Mutating a nanobody against an ester cyclase

The target is an ester cyclase from Pseudomonadota: MLLRKVFRIGKNVRSLMEAQVPFGNGVAMRDRLNSKTGGPTMEKPLADIYRDYIACLNGQDWENLGHFVHQAVSHNGRAFGLAGYRAMLEQDFKAIPDLQFSIDLLVCEPPTVAARLAFDCTPVGVFLGLPVNGRKIQFAENVFYTFDNGLIKGVWSIIDKASIEAQL

The starting nanobody, numbered sequentially rather than by an antibody scheme, is: EVQLVESGGGLVQPGGSLRLSCTTSTSLDRFFVMGWYRQAPGKQRELVASIFFGGSTDYADSMKGRFTISRDNARNTVFLEMNNLTTEDTAVYYCNAGRSALGGDPEDYWGQGTQVTVSS

Computed backbone of the complex, before any changes:
């Protein structure tokens, strides 16, 4: 039986999509940002869904990956599906045993999320064609996501390979 | 350097079967996905089948039920079993392997290809 872990990402993180319109004391509403004509739903803000997704990755909670990732997910134009997406992540953690995803910047414009992810980790061999070979390196990934009903369906990602090369 | 070597291509009659093999110079566990692509003359290269690190498989719609992808980690080999072949299956078949890149520029490795010809 696989041990399932649920982690919460820091409680003081604030996304741009969750920036609140100030509420004046007893004054007519003056500045109100209405991001959506939603019904009275209890839907989580997309930024919080994304933080829960990152916690799922960092906890390697693959049994619950489907709560965040669409069955038909594509990655950089390639139709991975959920099984392929999981396989990619499992291989990433095998190649980088101390891998941890850290959110450096987060921008949400539903149904789109853009993130800058920071890494400080130790790939055990060749990484991105580079002979990292167990050196601890720092780099960033810039990534766009599209969501479909709260599930990641499209991912476009790039890693700053030049920054890695400069550290070798 | 990673090398992929295909074998098992050849001439076969319509309705026949072939088994393609792709042997790698390294452990299959270095790749998150391996697969078979094909390219007929004057056409774009197209995916035939994929097998992922965890063992799950995916097939192009036109190949479902006729083609089976599998792997043997001990022999560093991926197989494509092709059944009920038609003239539309005539192509050069390429083995492909992809390494994970955390969404960056993945390293794709390609074999030289093996010819499959289906003709009476």
């Amino acid at each position: 039986m696989l041990l399932r872990k649920v982690f919460r990402i820091g409680k003081n993180v604030r996304s741009l999509m969750e920036a609140q319109v100030p509420f004046g004391n007893g004054v007519a509403m003056r500045d109100r940002l209405n991001s959506k004509t939603g019904g009275p739903t209890m839907e989580k803000p997309l930024a919080d869904i994304y933080r829960d997704y990152i916690a799922c990755l960092n906890g390697q909670d693959w049994e619950n990956l489907g709560h965040f990732v669409h069955q038909a997910v594509s990655h950089n134009g390639r139709a991975f599906g959920l099984a392929g997406y999981r396989a990619m992540l499992e291989q990433d953690f095998k190649a980088i045993p101390d891998l941890q995803f850290s959110i450096d910047l987060l921008v949400c414009e539903p149904p789109t999320v853009a993130a800058r992810l920071a890494f400080d980790c130790t790939p055990v061999g060749v990484f991105l064609g580079l002979p990292v070979n167990g050196r601890k390196i720092q780099f960033a990934e810039n990534v766009f996501y599209t969501f479909d009903n709260g599930l990641i369906k499209g991912v476009w990602s790039i890693i700053d390979k030049a920054s890695i090369e400069a550290q070798l | 350097e990673v090398q992929l070597v295909e074998s098992g291509g050849g001439l076969v009659q319509p309705g026949g079967s072939l088994r393609l093999s792709c042997t790698t110079s390294t452990s299959l566990d270095r790749f998150f996905v391996m697969g078979w692509y094909r390219q007929a003359p004057g056409k774009q290269r197209e995916l035939v089948a994929s097998i992922f690190f965890g063992g799950s498989t995916d097939y192009a719609d036109s190949m479902k039920g006729r083609f089976t992808i599998s792997r043997d980690n001990a022999r560093n080999t991926v197989f494509l079993e092709m059944n009920n072949l038609t003239t539309e299956d005539t192509a050069v078949y390429y083995c492909n392997a992809g390494r994970s890149a955390l969404g960056g520029d993945p390293e794709d490795y390609w074999g030289q290809g093996t010819q499959v010809t289906v003709s009476s």

Every structure here, and every gain or loss in binding, is a computational estimate rather than a measurement.

What happens with D to L at position 29, in the nanobody's CDR1 loop, and L to F at position 102, in CDR3? The mutant is predicted to bind worse than the starting design, which remains our reference, the best design so far. D29 had formed a salt bridge with target K94, while L102 sat among target residues including L99, F127 and F139. The mutant cannot be placed reliably, so lost charge and crowding are only possible explanations.

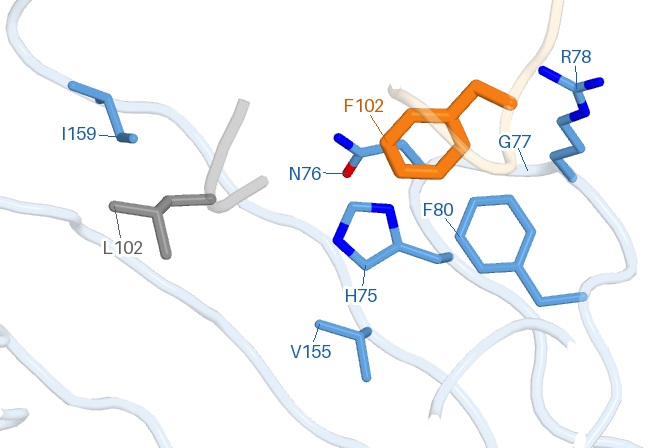
L to F at position 102, overlaid on the reference pose, with the old side chain gray, the new one orange and target residues including H75, F80 and I159 blue. Each close-up shows one of several predicted models, with close polar atoms joined by dashes; the text goes by what most predictions agree on, which may be fewer bonds.

What about D to T at position 29 with D to L at position 105, in CDR3? This pair is predicted to bind better and becomes the reference. T29 gives up the salt bridge but keeps a backbone hydrogen bond to target Q91. L105 rests against target N76, whereas D105 only grazed target L128. The nanobody also shifts, bringing its F32 and P106 against target R78, so neither mutation can take sole credit.

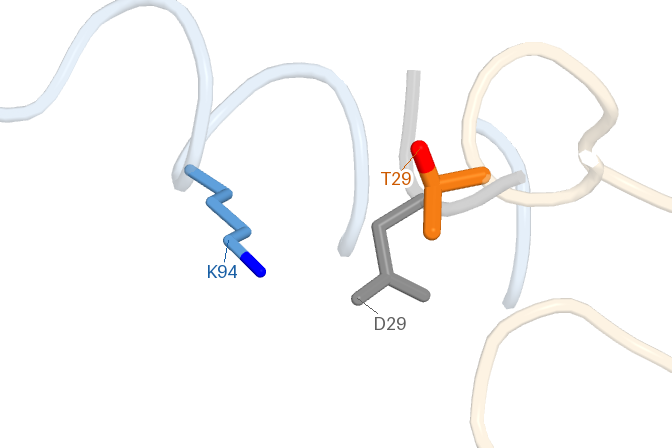
D to T at position 29, shown with target K94.

How does V to A at position 33, in CDR1, fare? It is predicted to be very harmful. V33 makes only glancing contact with target R78, and the mutant has no dependable pose, so the contacts do not explain the loss. The valine may help support the loop.

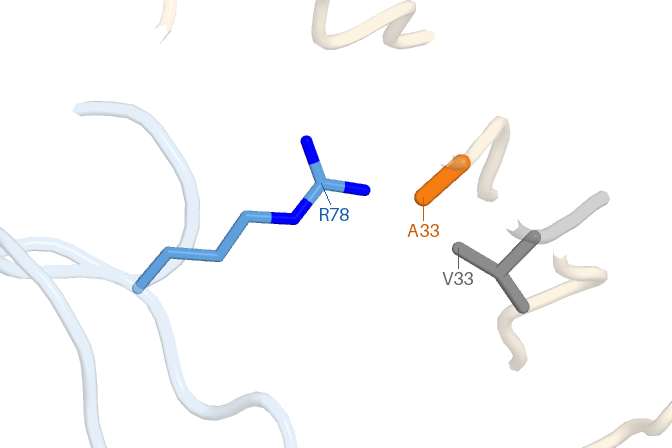
V to A at position 33, shown with target R78.

What comes of two CDR3 mutations, A to S at position 101 and D to G at position 108? The mutant is predicted to bind much worse. A101 only brushes target D92 and L128, but D108 forms a salt bridge with target R78. No clear pose emerges, and losing that bridge is a plausible cause, though the serine could contribute.

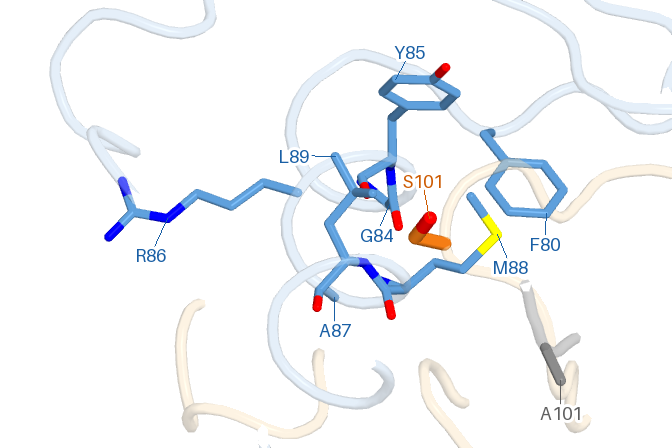
A to S at position 101, overlaid on the reference pose, with target residues including F80, A87 and M88.

And T to P at position 29 with S to T at position 100, in CDR3? Together they are predicted to be very harmful. In the reference, the T29 backbone bonds to target Q91, and S100 lies against target F80 and M88. Proline restricts the backbone and threonine adds a branch, either of which might spoil the fit, but the mutant's placement is uncertain.

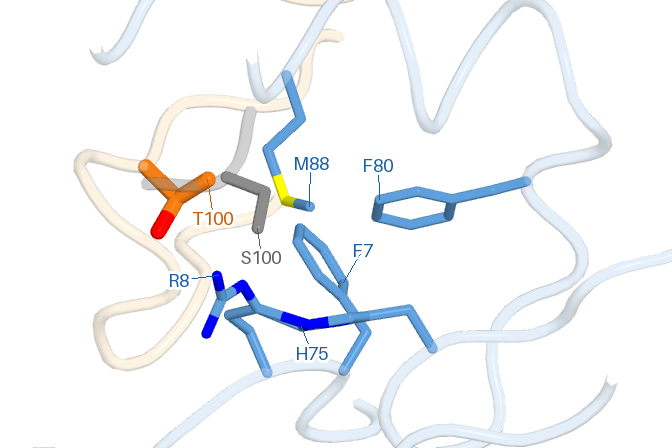
S to T at position 100, with target residues including H75, F80 and M88.

What does A to D at position 101 do alone? This mutant is predicted to bind much better, and it becomes the reference. Where alanine hardly reached the target, aspartate packs against target F127 and L128 and hydrogen bonds to the L128 backbone. The pose adjusts so that the nanobody's L102 meets target D92, I96 and L99. A carboxylate is a good partner for a backbone NH, and this bond probably helps anchor CDR3.

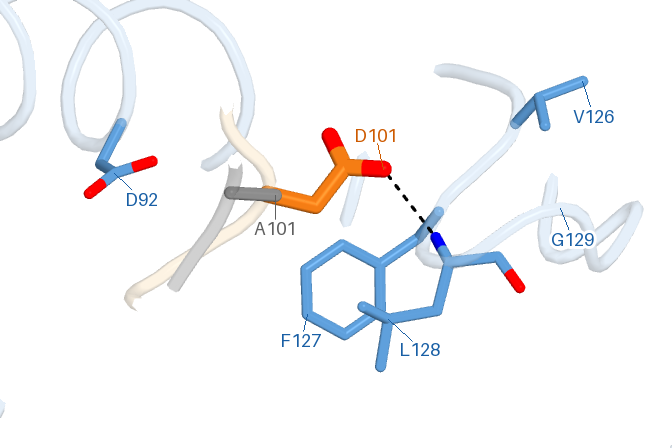
A to D at position 101, with target D92 and V126 through G129.

How about G to F at position 98, in CDR3? The nanobody is now predicted to bind far worse. G98 scarcely contacts target R78, and the mutant finds no convincing pose. There may be no room for a ring, or the loop may need glycine's backbone freedom.

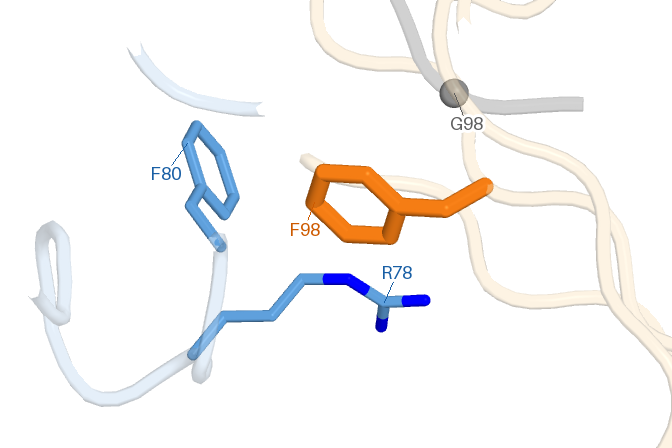
G to F at position 98, with target R78 and F80.

What follows from F to H at position 53, in CDR2, plus D to M at position 101? The combination is predicted to be very harmful. F53 had lain against target E90, Q91 and K94, and histidine is smaller and more polar. Methionine cannot reproduce aspartate's bond to the target L128 backbone. Either change could matter, and there is no trustworthy pose to consult.

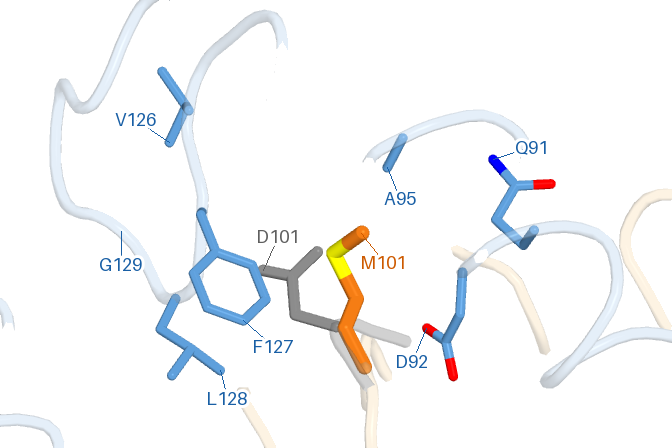
D to M at position 101, with target residues including D92, F127 and L128.

What about G to L at position 104 and L to D at position 105, both in CDR3? These mutations are predicted to be helpful, and both enter the reference. Neither position had a steady contact in the previous reference. Now L104 packs against target H75, L128 and I159, while the restored D105 forms a salt bridge with target K161. As the pose shifts, the nanobody's L102 loses some packing, but the added nonpolar surface and charge pairing seem to outweigh that.

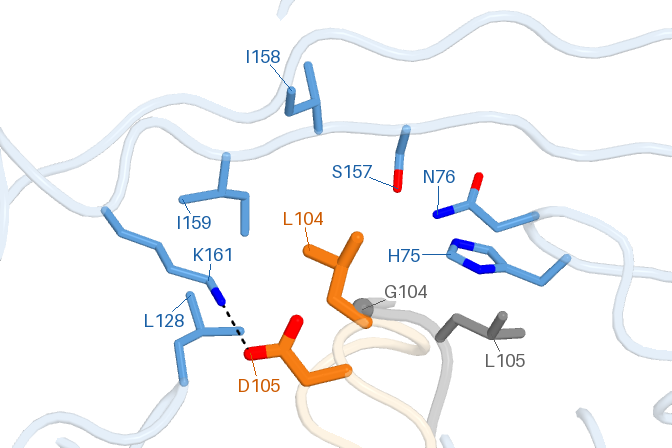
G to L at position 104 and L to D at position 105, with target residues including H75, L128, I159 and K161.

Where do T to R at position 29 and S to A at position 100 lead? The result is predicted to bind much worse. R29 keeps the backbone bond to target Q91, and A100 settles against target F80 and M88. However, the nanobody shifts, and its D101 loses both its packing with target F127 and L128 and its hydrogen bond. That indirect loss may be the real cost.

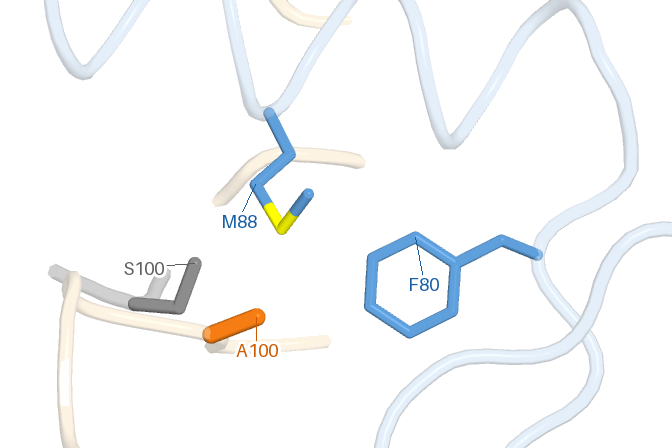
S to A at position 100, with target F80 and M88.

What is the effect of F to M at position 32, in CDR1? It is predicted to be very harmful. F32 covers a hydrophobic patch formed by target F80, A87 and M88, and the mutant has no well-defined pose. Methionine is also nonpolar, which suggests that the ring's flat, rigid shape matters.

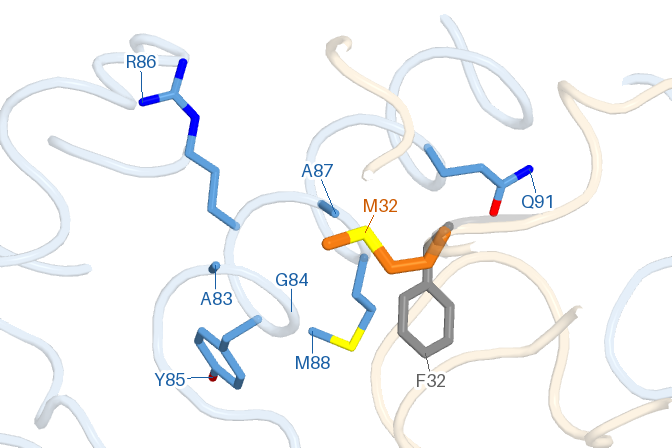
F to M at position 32, overlaid on the reference pose, with target residues including A87, M88 and Q91.

How do D to G at position 101 and P to L at position 106 fare together? This CDR3 mutant is predicted to bind far worse. Glycine removes the side chain that bonds to target L128, and leucine replaces a proline resting on target R78. Both could also loosen the loop, although the modelled complex is too uncertain to tell.

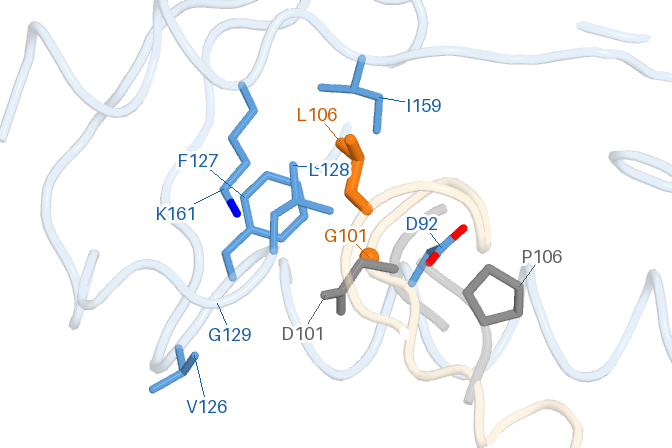
D to G at position 101 and P to L at position 106, with target residues including F127, L128 and K161.

And L to I at position 102? The isomer is predicted to bind much worse. L102 contacts target D92, L99, F127 and F139, and its backbone hydrogen bonds to D92. I102 packs only against target L128, and the neighboring D101 loses its hydrogen bond as the pose moves. Branching closer to the backbone probably keeps isoleucine from seating in the pocket.

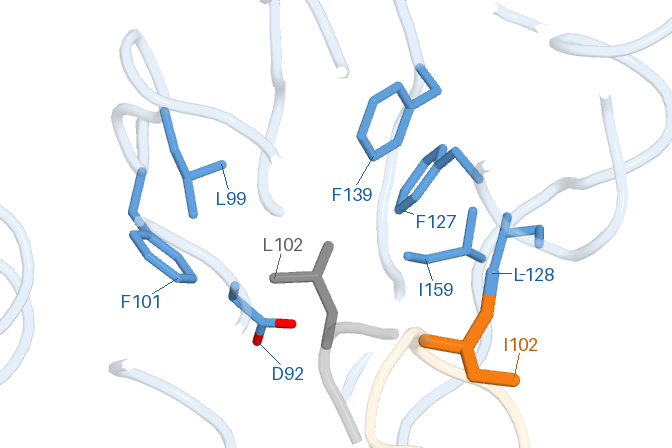
L to I at position 102, with target residues including D92, L99, L128 and F139.

What if F to M at position 32 comes with L to A at position 104? The pair is predicted to be very harmful. Alanine is probably too short to fill leucine's place against target H75, L128 and I159, but no reliable pose confirms this. Since the methionine was already costly alone, alanine's share is unknown.

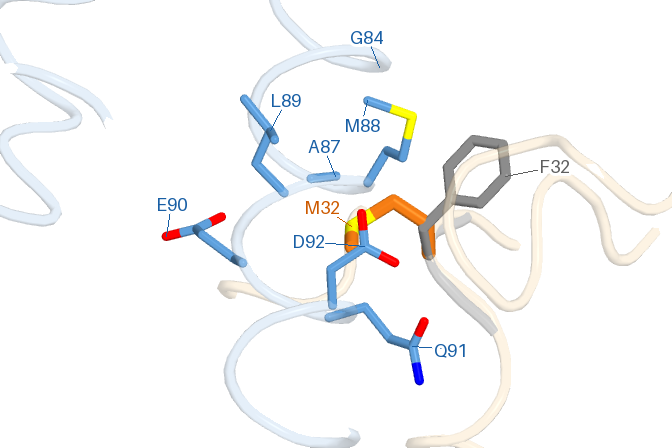
F to M at position 32 in the double mutant, overlaid on the reference pose, with target residues including G84, A87 and M88.

What happens with L to P at position 102 and G to Q at position 103? This mutant is predicted to bind far worse. It adopts a different pose, with P102 against target N76 and Q103 against target I158 and I159, bonding to the latter's backbone. These contacts apparently cannot replace leucine's pocket and the backbone bond from G103 to target H75.

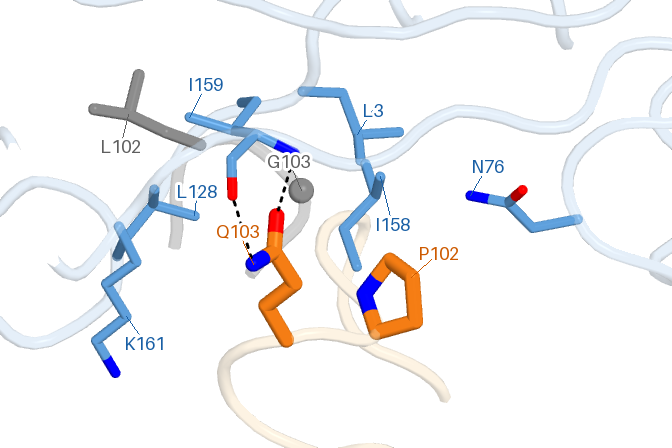
L to P at position 102 and G to Q at position 103, with the reference overlaid on the new pose near target N76, I158 and I159.

How does F to I at position 53 turn out? The mutation is predicted to be very harmful. The ring had spanned target A87, E90, Q91 and K94, whereas isoleucine only skims A87 and Q91. The nanobody's F52 also loses its hold on target A83, G84 and A87, suggesting that F53 helps seat CDR2 on this helix.

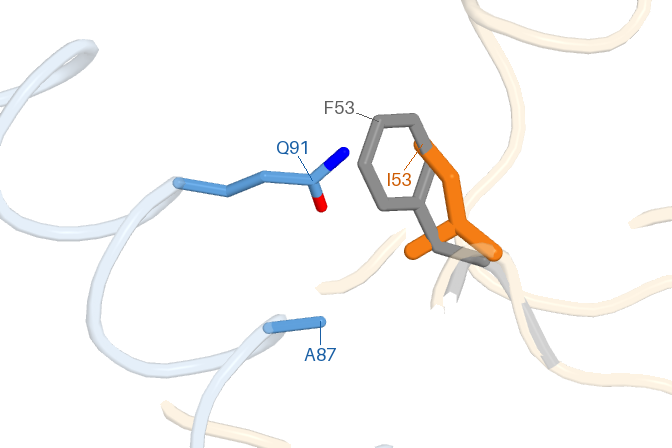
F to I at position 53, with the reference overlaid on the new pose near target A87 and Q91.

What about F to T at position 52 with F to S at position 53? The mutant is predicted to bind much worse. Both rings that lay along the target helix, from A83 to K94, give way to small polar side chains. No credible pose results, and lost packing is the likely reason.

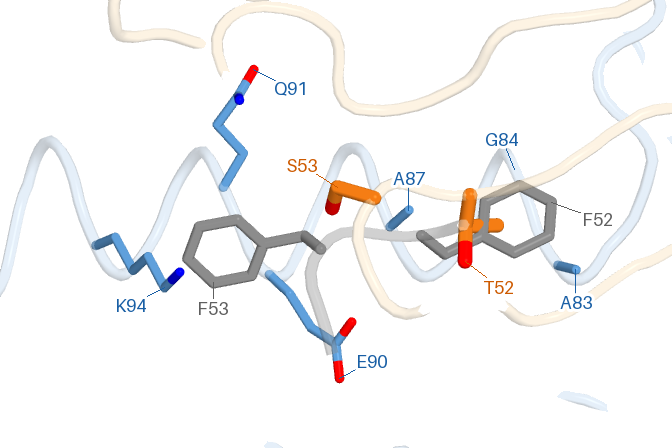
F to T at position 52 and F to S at position 53, with target residues including A83, A87, Q91 and K94.

The best design overall carries D to T at position 29, A to D at position 101 and G to L at position 104, with position 105 back at its original aspartate. It is predicted to bind much better than the start, and its modelled interface is a confident one.

Its sequence is: EVQLVESGGGLVQPGGSLRLSCTTSTSLTRFFVMGWYRQAPGKQRELVASIFFGGSTDYADSMKGRFTISRDNARNTVFLEMNNLTTEDTAVYYCNAGRSDLGLDPEDYWGQGTQVTVSS

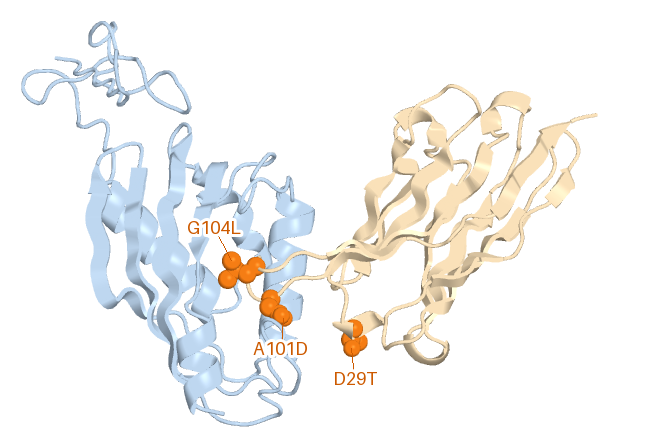
The final complex, with the target pale blue, the nanobody pale orange and side chains that differ from the start as orange spheres.

Against this target, the predictions favor aromatic rings at nanobody positions 32, 52 and 53, covering target F80 and the helix from A83 to K94. In CDR3 they favor aspartate at 101 to bond with the target L128 backbone, the only gain traced to a single mutation, and leucine at 102 to reach target L99, F127 and F139.

Other preferences rest on paired mutations: threonine at 29, whose backbone meets target Q91, glycine at 103 beside target H75, leucine at 104 against target L128 and I159, and proline at 106 on target R78. Aspartates at 105 and 108 pair with target K161 and R78, respectively.

The predictions argue against shrinking the nanobody's V33, putting a ring at its G98, or pulling its D101 away from the target. They also warn against treating hydrophobic side chains as interchangeable: methionine at 32 and isoleucine at 53 or 102 all keep the position nonpolar, yet each is predicted to bind much worse.